# Designing a minibinder for a BLUF domain protein

The binder covers a surface made mostly of loops, where aromatic and aliphatic side chains lie among charged ones. This surface belongs to the target, a BLUF domain-containing protein from Alphaproteobacteria.

Target sequence: MSMIQLIYASRPFGFDEAMLNGILMDARRCNARDDITGALICRADLYLQLLEGPQAAVDATFARISDDHRHLDLRLLSRREVTKRLFPDWTMRDDPARSWMWSQQEVTAGAVERATAAEAVAIFERLAGEPTG

The starting design, a helical minibinder of 92 residues: MSVEEVLERLRKRLEQMKRQRRLPGNTYEDLLKEAEEMAKDPVFRELSEELARSGVLDGDLDKPMSPEEMEEFSRVVVKLYKKWKRRKEARQ

A model of the two together, with the target as the first chain:
């Protein structure tokens, strides 16, 4: 049975520590139940998330995320079949933005709208190769 | 309530969200610009009436919102923003 990997971006609406903790708690609970792993990059102007797991579970999770009022302007960046997980040990790894990711100015100028699937994947491949902590 | 009054109250609530959530101002400024563009579209009258009926613009706009008020405001505003974007796309 194949897994899929899905990457999306969105714009936070209302961003503080309590909101983020609620998002992560919900994601970790649901992902553990549904055999989903992934990572969430959190920044005041950008959520960037990778989900990987069984196709039906990932697609259903993405549909719920699409209806969530905690963000706007959701954009699917990549959806592909995969045979290996990038984040196999994480029901949801949470990470701050890195200097090598899109800057706020680049996002304002349309970097998310212009992103290719390969660029989105490369961001998470690089993140997965970094030490946690 | 006129469209102009709805926009002024919405602006004040979005500013409260920004201050109470300690967010960068550019996200709320972009939403205000989008709201101004929506106000030029006759279809926005319907959305402004829905926003007014929701009650989230009611009350003392000088008083900070409670967490519960912020949650309901966010739910209503995001729902209407998504309706606007769908209607805009459908007319293209």
């Amino acid at each position: 049975m194949s897994m899929i990997q899905l990457i999306y971006a969105s714009r936070p609406f209302g961003f503080d520590e309590a909101m983020l903790n609620g998002i992560l708690m919900d994601a970790r609970r649901c992902n553990a139940r549904d055999d989903i792993t992934g990572a969430l990059i959190c920044r005041a102007d950008l959520y960037l998330q990778l989900l990987e797991g069984p196709q039906a579970a990932v697609d259903a999770t993405f549909a719920r995320i699409s209806d969530d009022h905690r963000h706007l302007d959701l954009r699917l960046l990549s959806r592909r079949e995969v045979t290996k997980r990038l984040f196999p040990d994480w029901t949801m790894r949470d990470d701050p933005a890195r200097s090598w990711m899109w800057s706020q100015q680049e996002v304002t100028a349309g970097a998310v709208e212009r992103a290719t699937a390969a660029e989105a994947v490369a961001i998470f491949e690089r993140l997965a190769g970094e030490p946690t902590g | 309530m006129s469209v102009e009054e709805v926009l002024e109250r919405l602006r004040k609530r979005l500013e409260q969200m920004k201050r109470q959530r300690r967010l960068p101002g550019n996200t709320y400024e972009d939403l205000l610009k989008e709201a101004e563009e929506m106000a030029k579209d006759p279809v926005f009258r319907e959305l402004s009436e829905e926003l007014a009926r929701s009650g989230v613009l009611d009350g003392d706009l000088d008083k900070p919102m409670s967490p519960e008020e912020m949650e309901e405001f966010s739910r209503v505003v995001v729902k209407l923003y998504k309706k606007w974007k769908r209607r805009k796309e459908a007319r293209q």

All structures and binding effects here are computed predictions, not laboratory observations. Each round applies changes to the running best and is compared with it. Residues belong to the binder unless identified as the target's.

## Round 1: Ser74 to Leu

Q: What does leucine do at this helix 4 position?

A: Predicted affinity falls sharply, and the starting design stays. Ser74 rests against target Phe13, while the variant has no reliable placement on the target. Leucine may be too bulky for the space.

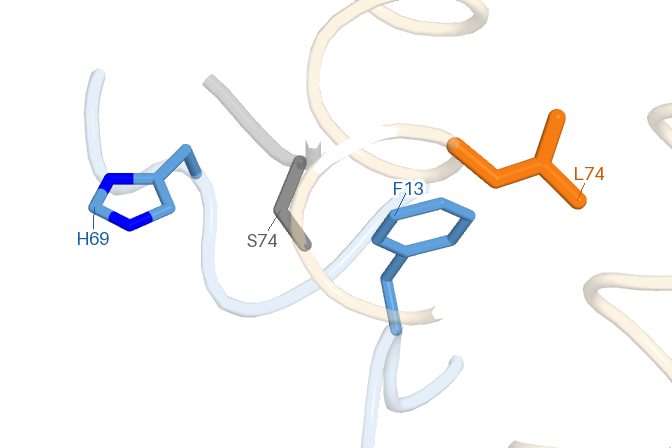
Ser74 to Leu overlaid on the earlier pose, with the old side chain gray, the new one orange, and target Phe13 and His69 blue. Each close-up shows one of several predicted models, with close polar atoms joined by dashes; some don't hold up in repeat predictions, and the text doesn't count them.

## Round 2: Phe73 to Leu

Q: What follows when helix 4 trades a ring for a branched side chain?

A: Predicted binding is weaker, so Phe73 stays. Its ring only grazes target Phe13, yet the variant cannot be placed with confidence. So faint a contact does not readily explain the loss.

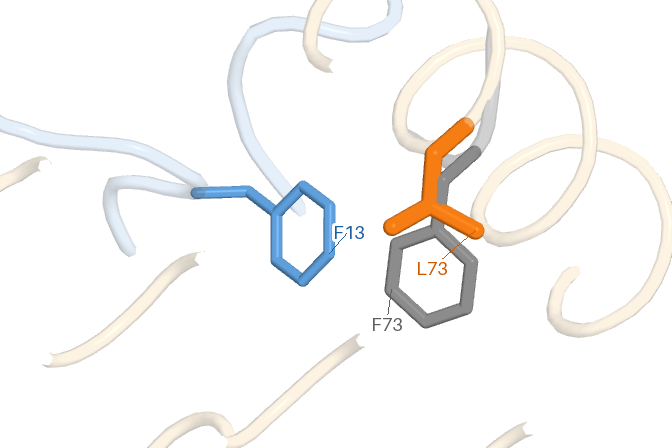
Phe73 to Leu beside target Phe13.

## Round 3: Thr27 to Phe, Tyr28 to Ala, Arg75 to Leu, Lys82 to Ser

Q: How do these changes in helices 2 and 4 fare?

A: They bring a large predicted loss and are dropped. Beforehand, Thr27 touches target Arg11, Arg75 lies against target His69, and Lys82 hydrogen-bonds to the backbone of target Ser66 and Asp68. Tyr28 has no lasting contact. No dependable complex emerges afterward, and no single change can be blamed.

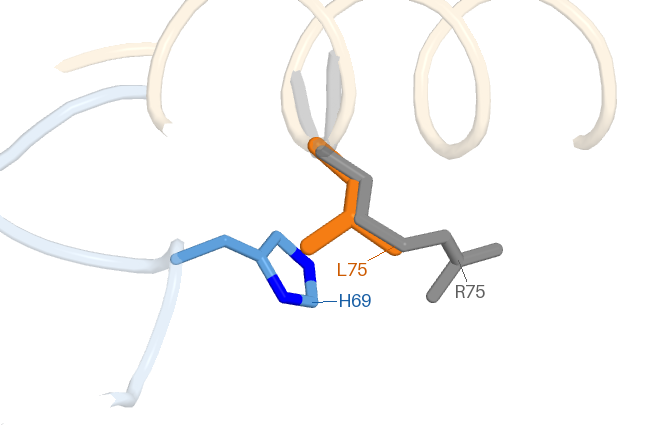
Arg75 to Leu overlaid on the earlier pose, near target His69.

## Round 4: Glu71 to Gln

Q: What does removing this charge from helix 4 do?

A: Predicted affinity rises, and Gln71 joins the running best. Glu71 touches and hydrogen-bonds to target His69, which Gln71 only brushes. Meanwhile, Ser74 gains a hydrogen bond to that histidine, and Met70 settles against target Phe13. The benefit may come from these neighbors seating better.

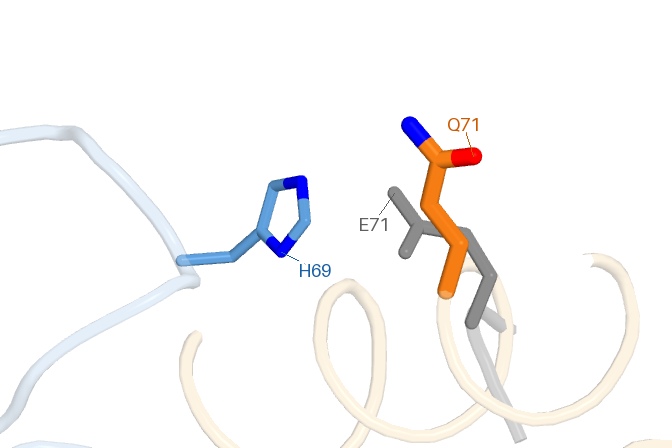
Glu71 to Gln beside target His69.

## Round 5: Met17 to Glu, Arg21 to His, Phe73 to Tyr

Q: What comes of changing helix 1, the following loop and helix 4 together?

A: Predicted affinity is far lower, and nothing is kept. Met17 and Phe73 both press on target Phe13 in the running best, while Arg21 skims target Phe15. The variant's position is uncertain. A carboxylate or hydroxyl may suit the target's nonpolar ring poorly, though neither is tested alone.

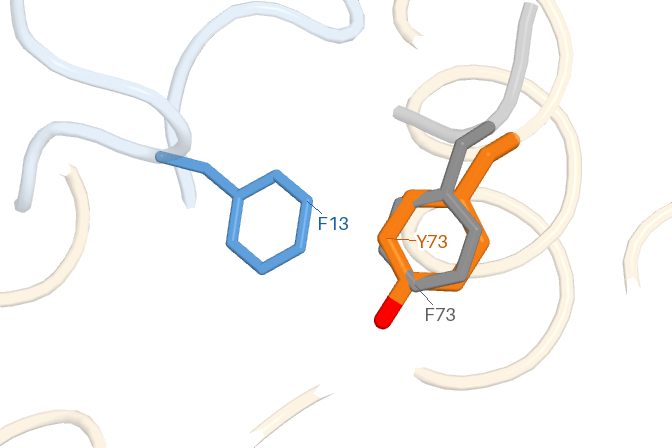
Phe73 to Tyr beside target Phe13.

## Round 6: Arg21 to Lys, Phe73 to Trp, Val78 to Ser

Q: How does a conservative loop change combine with two resized side chains in helix 4?

A: Predicted binding is much weaker, so the running best stands. Val78 normally nestles among target Phe13, His69 and Leu72, with Phe73 on the same phenylalanine and Arg21 just reaching target Phe15. No clear binding arrangement remains. Serine may leave a hydrophobic gap, and tryptophan may crowd the site.

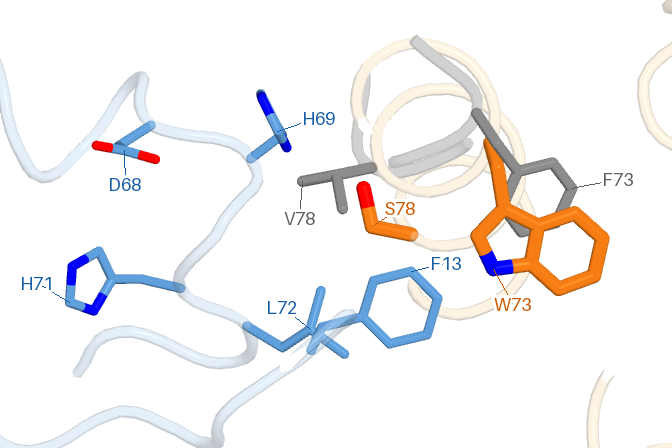
Val78 to Ser and Phe73 to Trp, with target Phe13, His69 and Leu72.

## Round 7: Thr27 to Leu, Asp30 to Glu, Glu49 to Gly, Leu80 to His

Q: What is the effect of these changes across helices 2, 3 and 4?

A: Predicted affinity increases, and all four carry forward. Leu27 gives up threonine's hydrogen bond to target Arg11 but still lies against it, and also reaches target Leu72. Glu30 keeps the salt bridge to target Arg11, although it sits near the like charge of target Asp73. Positions 49 and 80 make no lasting contact before or after. Leucine's added nonpolar contact is a plausible cause, but it is not isolated.

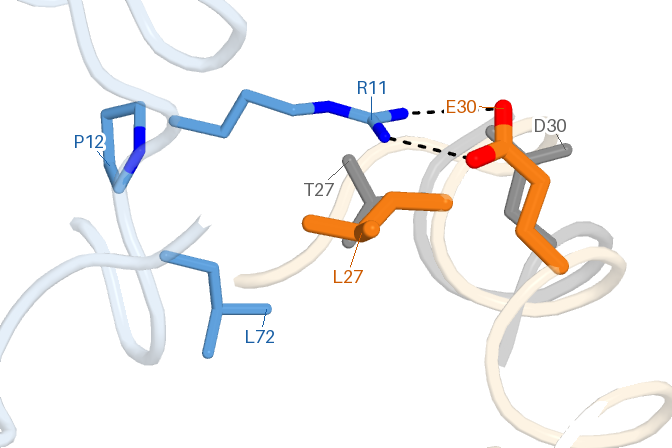
Thr27 to Leu and Asp30 to Glu, with target Arg11, Pro12 and Leu72.

## Round 8: Arg21 to Gly, Arg22 to Ser, Lys82 to Asn

Q: What happens when the loop and helix 4 shed positive charges?

A: The result is a predicted gain and a new running best. Ser22 keeps the main-chain hydrogen bonds to target Gly14 and Phe15 but lacks arginine's salt bridge to target Asp16. Position 21 still grazes target Phe15. Asn82 only brushes target Ser66, giving up lysine's hydrogen bonds, and Asn26 loses one to target Thr108. These lost contacts do not explain the gain, but they appear dispensable.

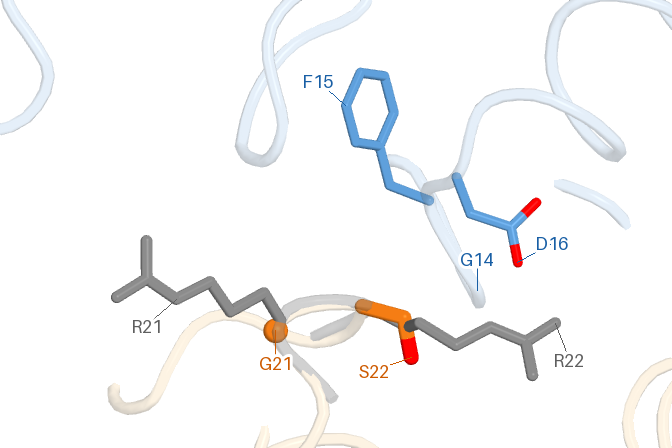
Arg22 to Ser and Arg21 to Gly, with target Gly14, Phe15 and Asp16.

## Round 9: Glu4 to Asp

Q: What does shortening an acidic side chain in helix 1 do?

A: Predicted affinity is essentially unchanged, and Glu4 stays. Neither residue makes steady contact with the target, which probably explains the indifference.

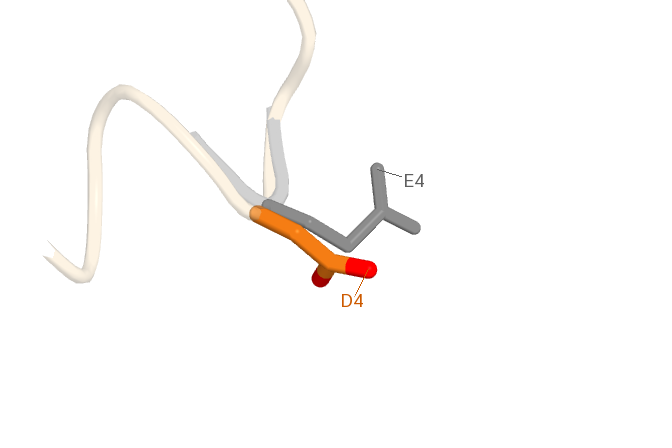
Glu4 to Asp, with no target residue near enough to draw.

## Round 10: Lys18 to Asn, Ser22 to Arg, Gly49 to Glu, Gln71 to Glu

Q: How does a helix 1 change fare alongside three restored starting residues?

A: Predicted affinity decreases, and the set is dropped. Arg22 regains its salt bridge to target Asp16, Glu71 regains its hydrogen bond to target His69, and Asn26 bonds to target Arg11. However, Leu14, Met70 and Phe73 all lose their hold on target Phe13. Positions 18 and 49 stay off the interface. As in round 4, covering the ring seems to matter more than Glu71's bond.

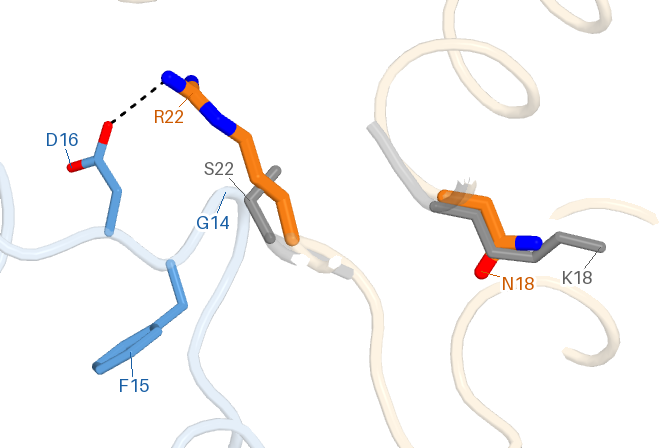
Ser22 to Arg and Lys18 to Asn, with target Gly14, Phe15 and Asp16.

## Round 11: Leu23 to Lys, Pro24 to Ala, Leu27 to Lys, Tyr81 to Phe

Q: What do these changes in the loop and helices 2 and 4 produce?

A: The predicted loss is large, and none is kept. In the running best, Leu23 meets target Phe13, Pro24 meets target Asp45, and Leu27 spans target Arg11 and Leu72. Tyr81 lies on target Leu72 and hydrogen-bonds to target Asp73. The variant cannot be reliably positioned. Lysines at nonpolar contacts, a looser loop and the missing hydroxyl could each contribute.

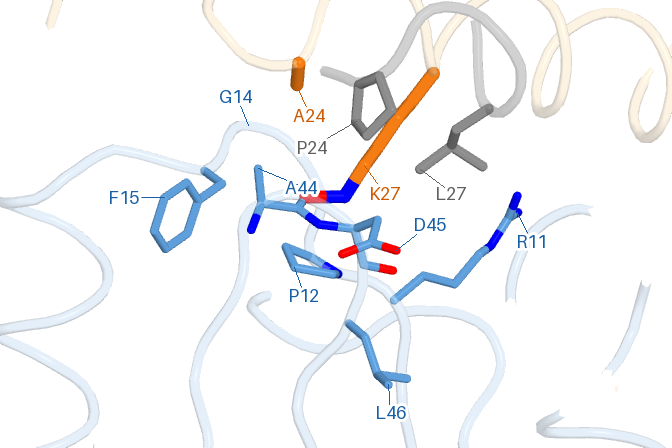
Leu27 to Lys and Pro24 to Ala, with target Arg11, Ala44 and Asp45.

## Round 12: Ser22 to Arg, Leu23 to Thr, Pro24 to Phe, Glu34 to Phe

Q: How does the design respond to a rewritten loop and a helix 2 change?

A: Predicted affinity falls steeply, leaving the running best in place. Arg22 forms a salt bridge with target Asp16, but the main-chain bonds to target Gly14 and Phe15 disappear. Thr23 loses leucine's contact with target Phe13, Phe24 touches target Ala44 as well as Asp45, and position 34 remains off the interface.

Elsewhere, Asn26 bonds to target Arg11, but Leu14 leaves target Phe13, Leu31 leaves target Leu72, and Ser74 loses its bond to target His69. The altered loop may unsettle the wider interface.

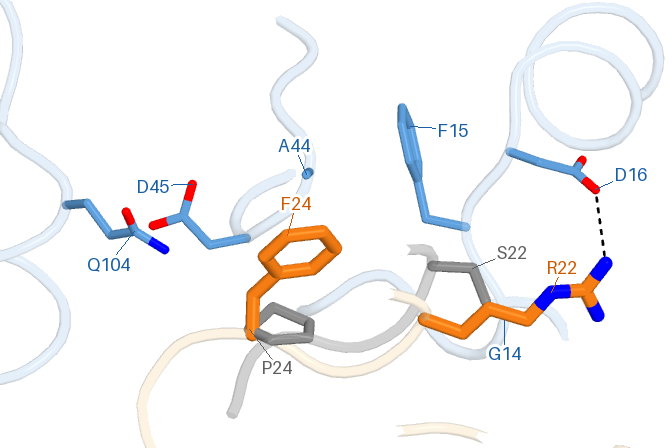
Ser22 to Arg and Pro24 to Phe, with target Gly14, Phe15, Asp16, Ala44 and Asp45.

## Round 13: Asn26 to Gln, Glu30 to Asp, Gly49 to Glu, Glu72 to Lys

Q: What do these polar replacements in helices 2, 3 and 4 do?

A: Predicted binding is stronger, and all four enter the running best. Asp30 holds the salt bridge to target Arg11 without sitting close to target Asp73. Position 26 still skims target Arg11 and Thr108, positions 49 and 72 have no steady partner, and Ser22 loses its main-chain bond to target Gly14.

Less repulsion may help, as may replacing glycine in a helix. Yet the reverse changes at 30 and 49 accompany round 7's predicted gain, so neither earns individual credit.

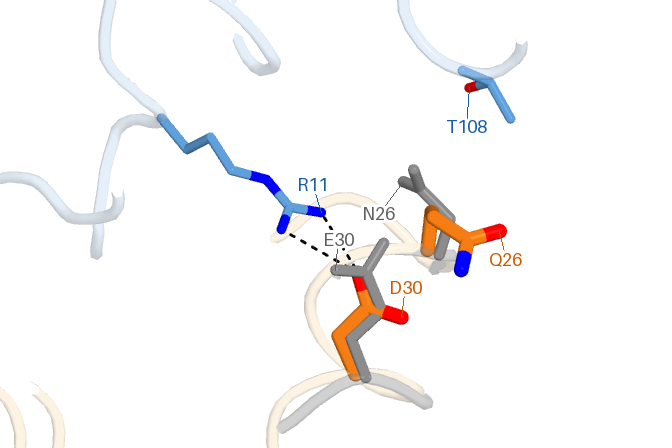
Glu30 to Asp and Asn26 to Gln, with target Arg11 and Thr108.

## Round 14: Pro24 to Arg, Leu27 to Tyr, Leu31 to Tyr, Val77 to Thr

Q: What follows from adding polar groups to the loop and helices 2 and 4?

A: Predicted affinity is much lower, and the changes are discarded. Beforehand, Pro24 rests on target Ala44 and Asp45, both leucines touch target Leu72, and Leu31 and Val77 touch target Phe13. The variant yields no trustworthy complex, perhaps because added bulk and polarity disrupt this close fit.

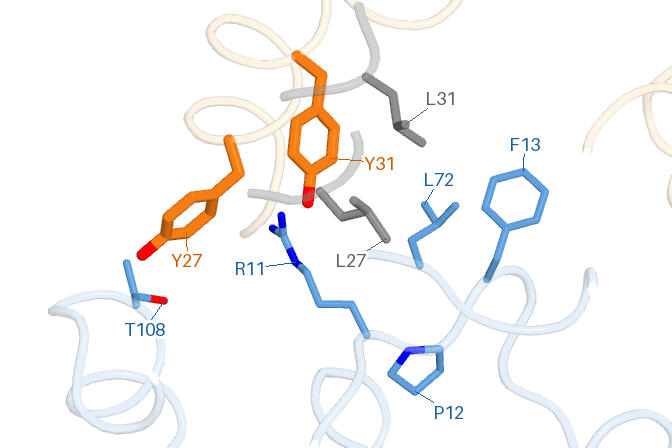
Leu31 to Tyr and Leu27 to Tyr overlaid on the earlier pose, with target Arg11, Phe13 and Leu72.

## Round 15: Leu14 to Tyr, Leu23 to Trp, Val78 to Thr, Lys85 to Asn

Q: How do aromatics in helix 1 and the loop fare with two helix 4 changes?

A: Predicted affinity decreases greatly, so the running best holds. Leu14, Leu23 and Val78 ordinarily help enclose target Phe13, while Lys85 hardly reaches target Asp73. Where the variant would sit is unclear. Larger rings may overfill the enclosure, and threonine, like serine earlier, may be too polar at 78.

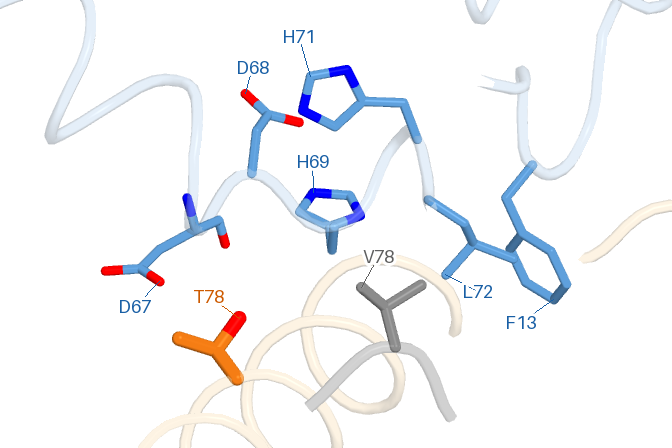
Val78 to Thr overlaid on the earlier pose, with target Phe13, His69 and Leu72.

## Round 16: Gln26 to Tyr, Ser74 to Arg, Arg75 to Asn

Q: What results from a new ring in helix 2 and a shifted arginine in helix 4?

A: A large predicted loss follows, and nothing carries forward. Tyr26 moves beyond glutamine's faint contacts to bond with the backbone of target Asp45. Arg74 trades serine's hydrogen bond to target His69 for bonds to the backbone of target Phe13 and Gly14. Position 75 still touches target His69.

Asn82 also gains bonds to the target's backbone, but Met70 leaves target Phe13 and Met19, Ser22 stops resting on target Phe15, and Glu89 nears the like charge of target Asp73. Together with round 1, this suggests that position 74 suits a small residue.

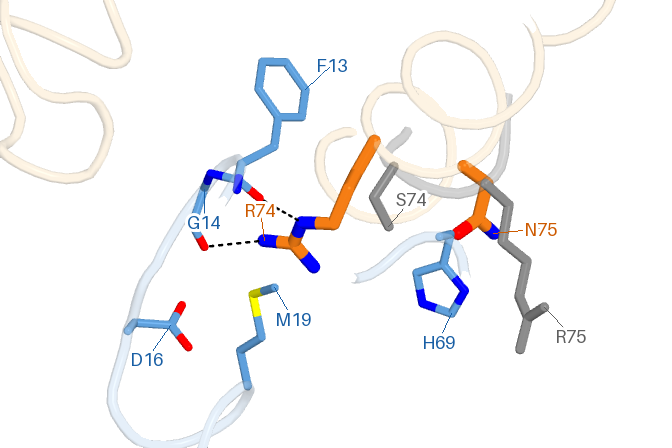
Ser74 to Arg and Arg75 to Asn, with target Phe13, Gly14, Met19 and His69.

## Round 17: Val77 to Phe

Q: What does a larger hydrophobic residue do at this helix 4 position?

A: Predicted affinity falls, and Val77 stays. Both side chains touch target Phe13. The variant gains a salt bridge from Lys85 to target Asp73 and a main-chain bond from Ser22 to target Gly14. However, Ser22, Leu27 and Met70 lose their close fit with target Phe15, Leu72 and Met19, respectively. The ring may wedge the surfaces apart.

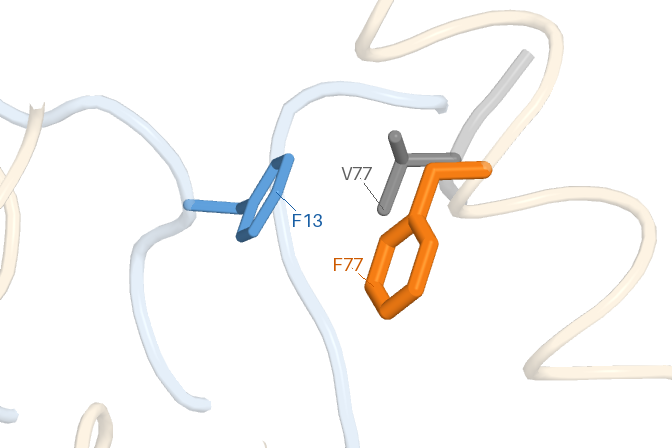
Val77 to Phe beside target Phe13.

## The overall best design

The design from round 13 is best overall, with a confidently modelled interface and far higher predicted affinity than the start.

Final sequence: MSVEEVLERLRKRLEQMKRQGSLPGQLYEDLLKEAEEMAKDPVFRELSEELARSGVLDGDLDKPMSPEEMQKFSRVVVKHYNKWKRRKEARQ

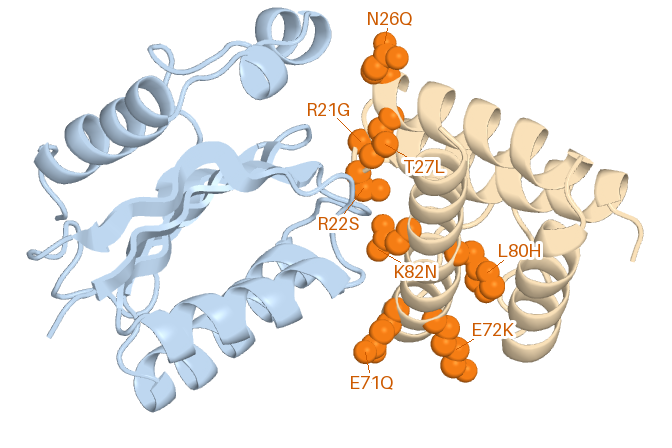
The whole final complex, with the target pale blue, the binder pale orange, and side chains that differ from the start as orange spheres.

## What this target wants from a binder

The predictions favor a snug nonpolar enclosure for target Phe13, built from Leu14, Met17, Leu23, Leu31, Met70, Phe73, Val77 and Val78. Leu27, Leu31, Val78 and Tyr81 extend that cover over target Leu72.

Around this core, they favor a small Ser74 bonding to target His69, neutral glutamine over glutamate at 71, and an acid at 30 for target Arg11. The best design also retains Tyr81's hydrogen bond to target Asp73, Ser22's main-chain pairing with target Phe15, and Pro24 against target Ala44 and Asp45.

They disfavor extra bulk at 74 or 77 and leucine at 73. Grouped changes suggest, less certainly, avoiding charged, polar or oversized replacements in the enclosure. Added hydrogen bonds and salt bridges bring no predicted gain here when nonpolar contacts are lost in exchange.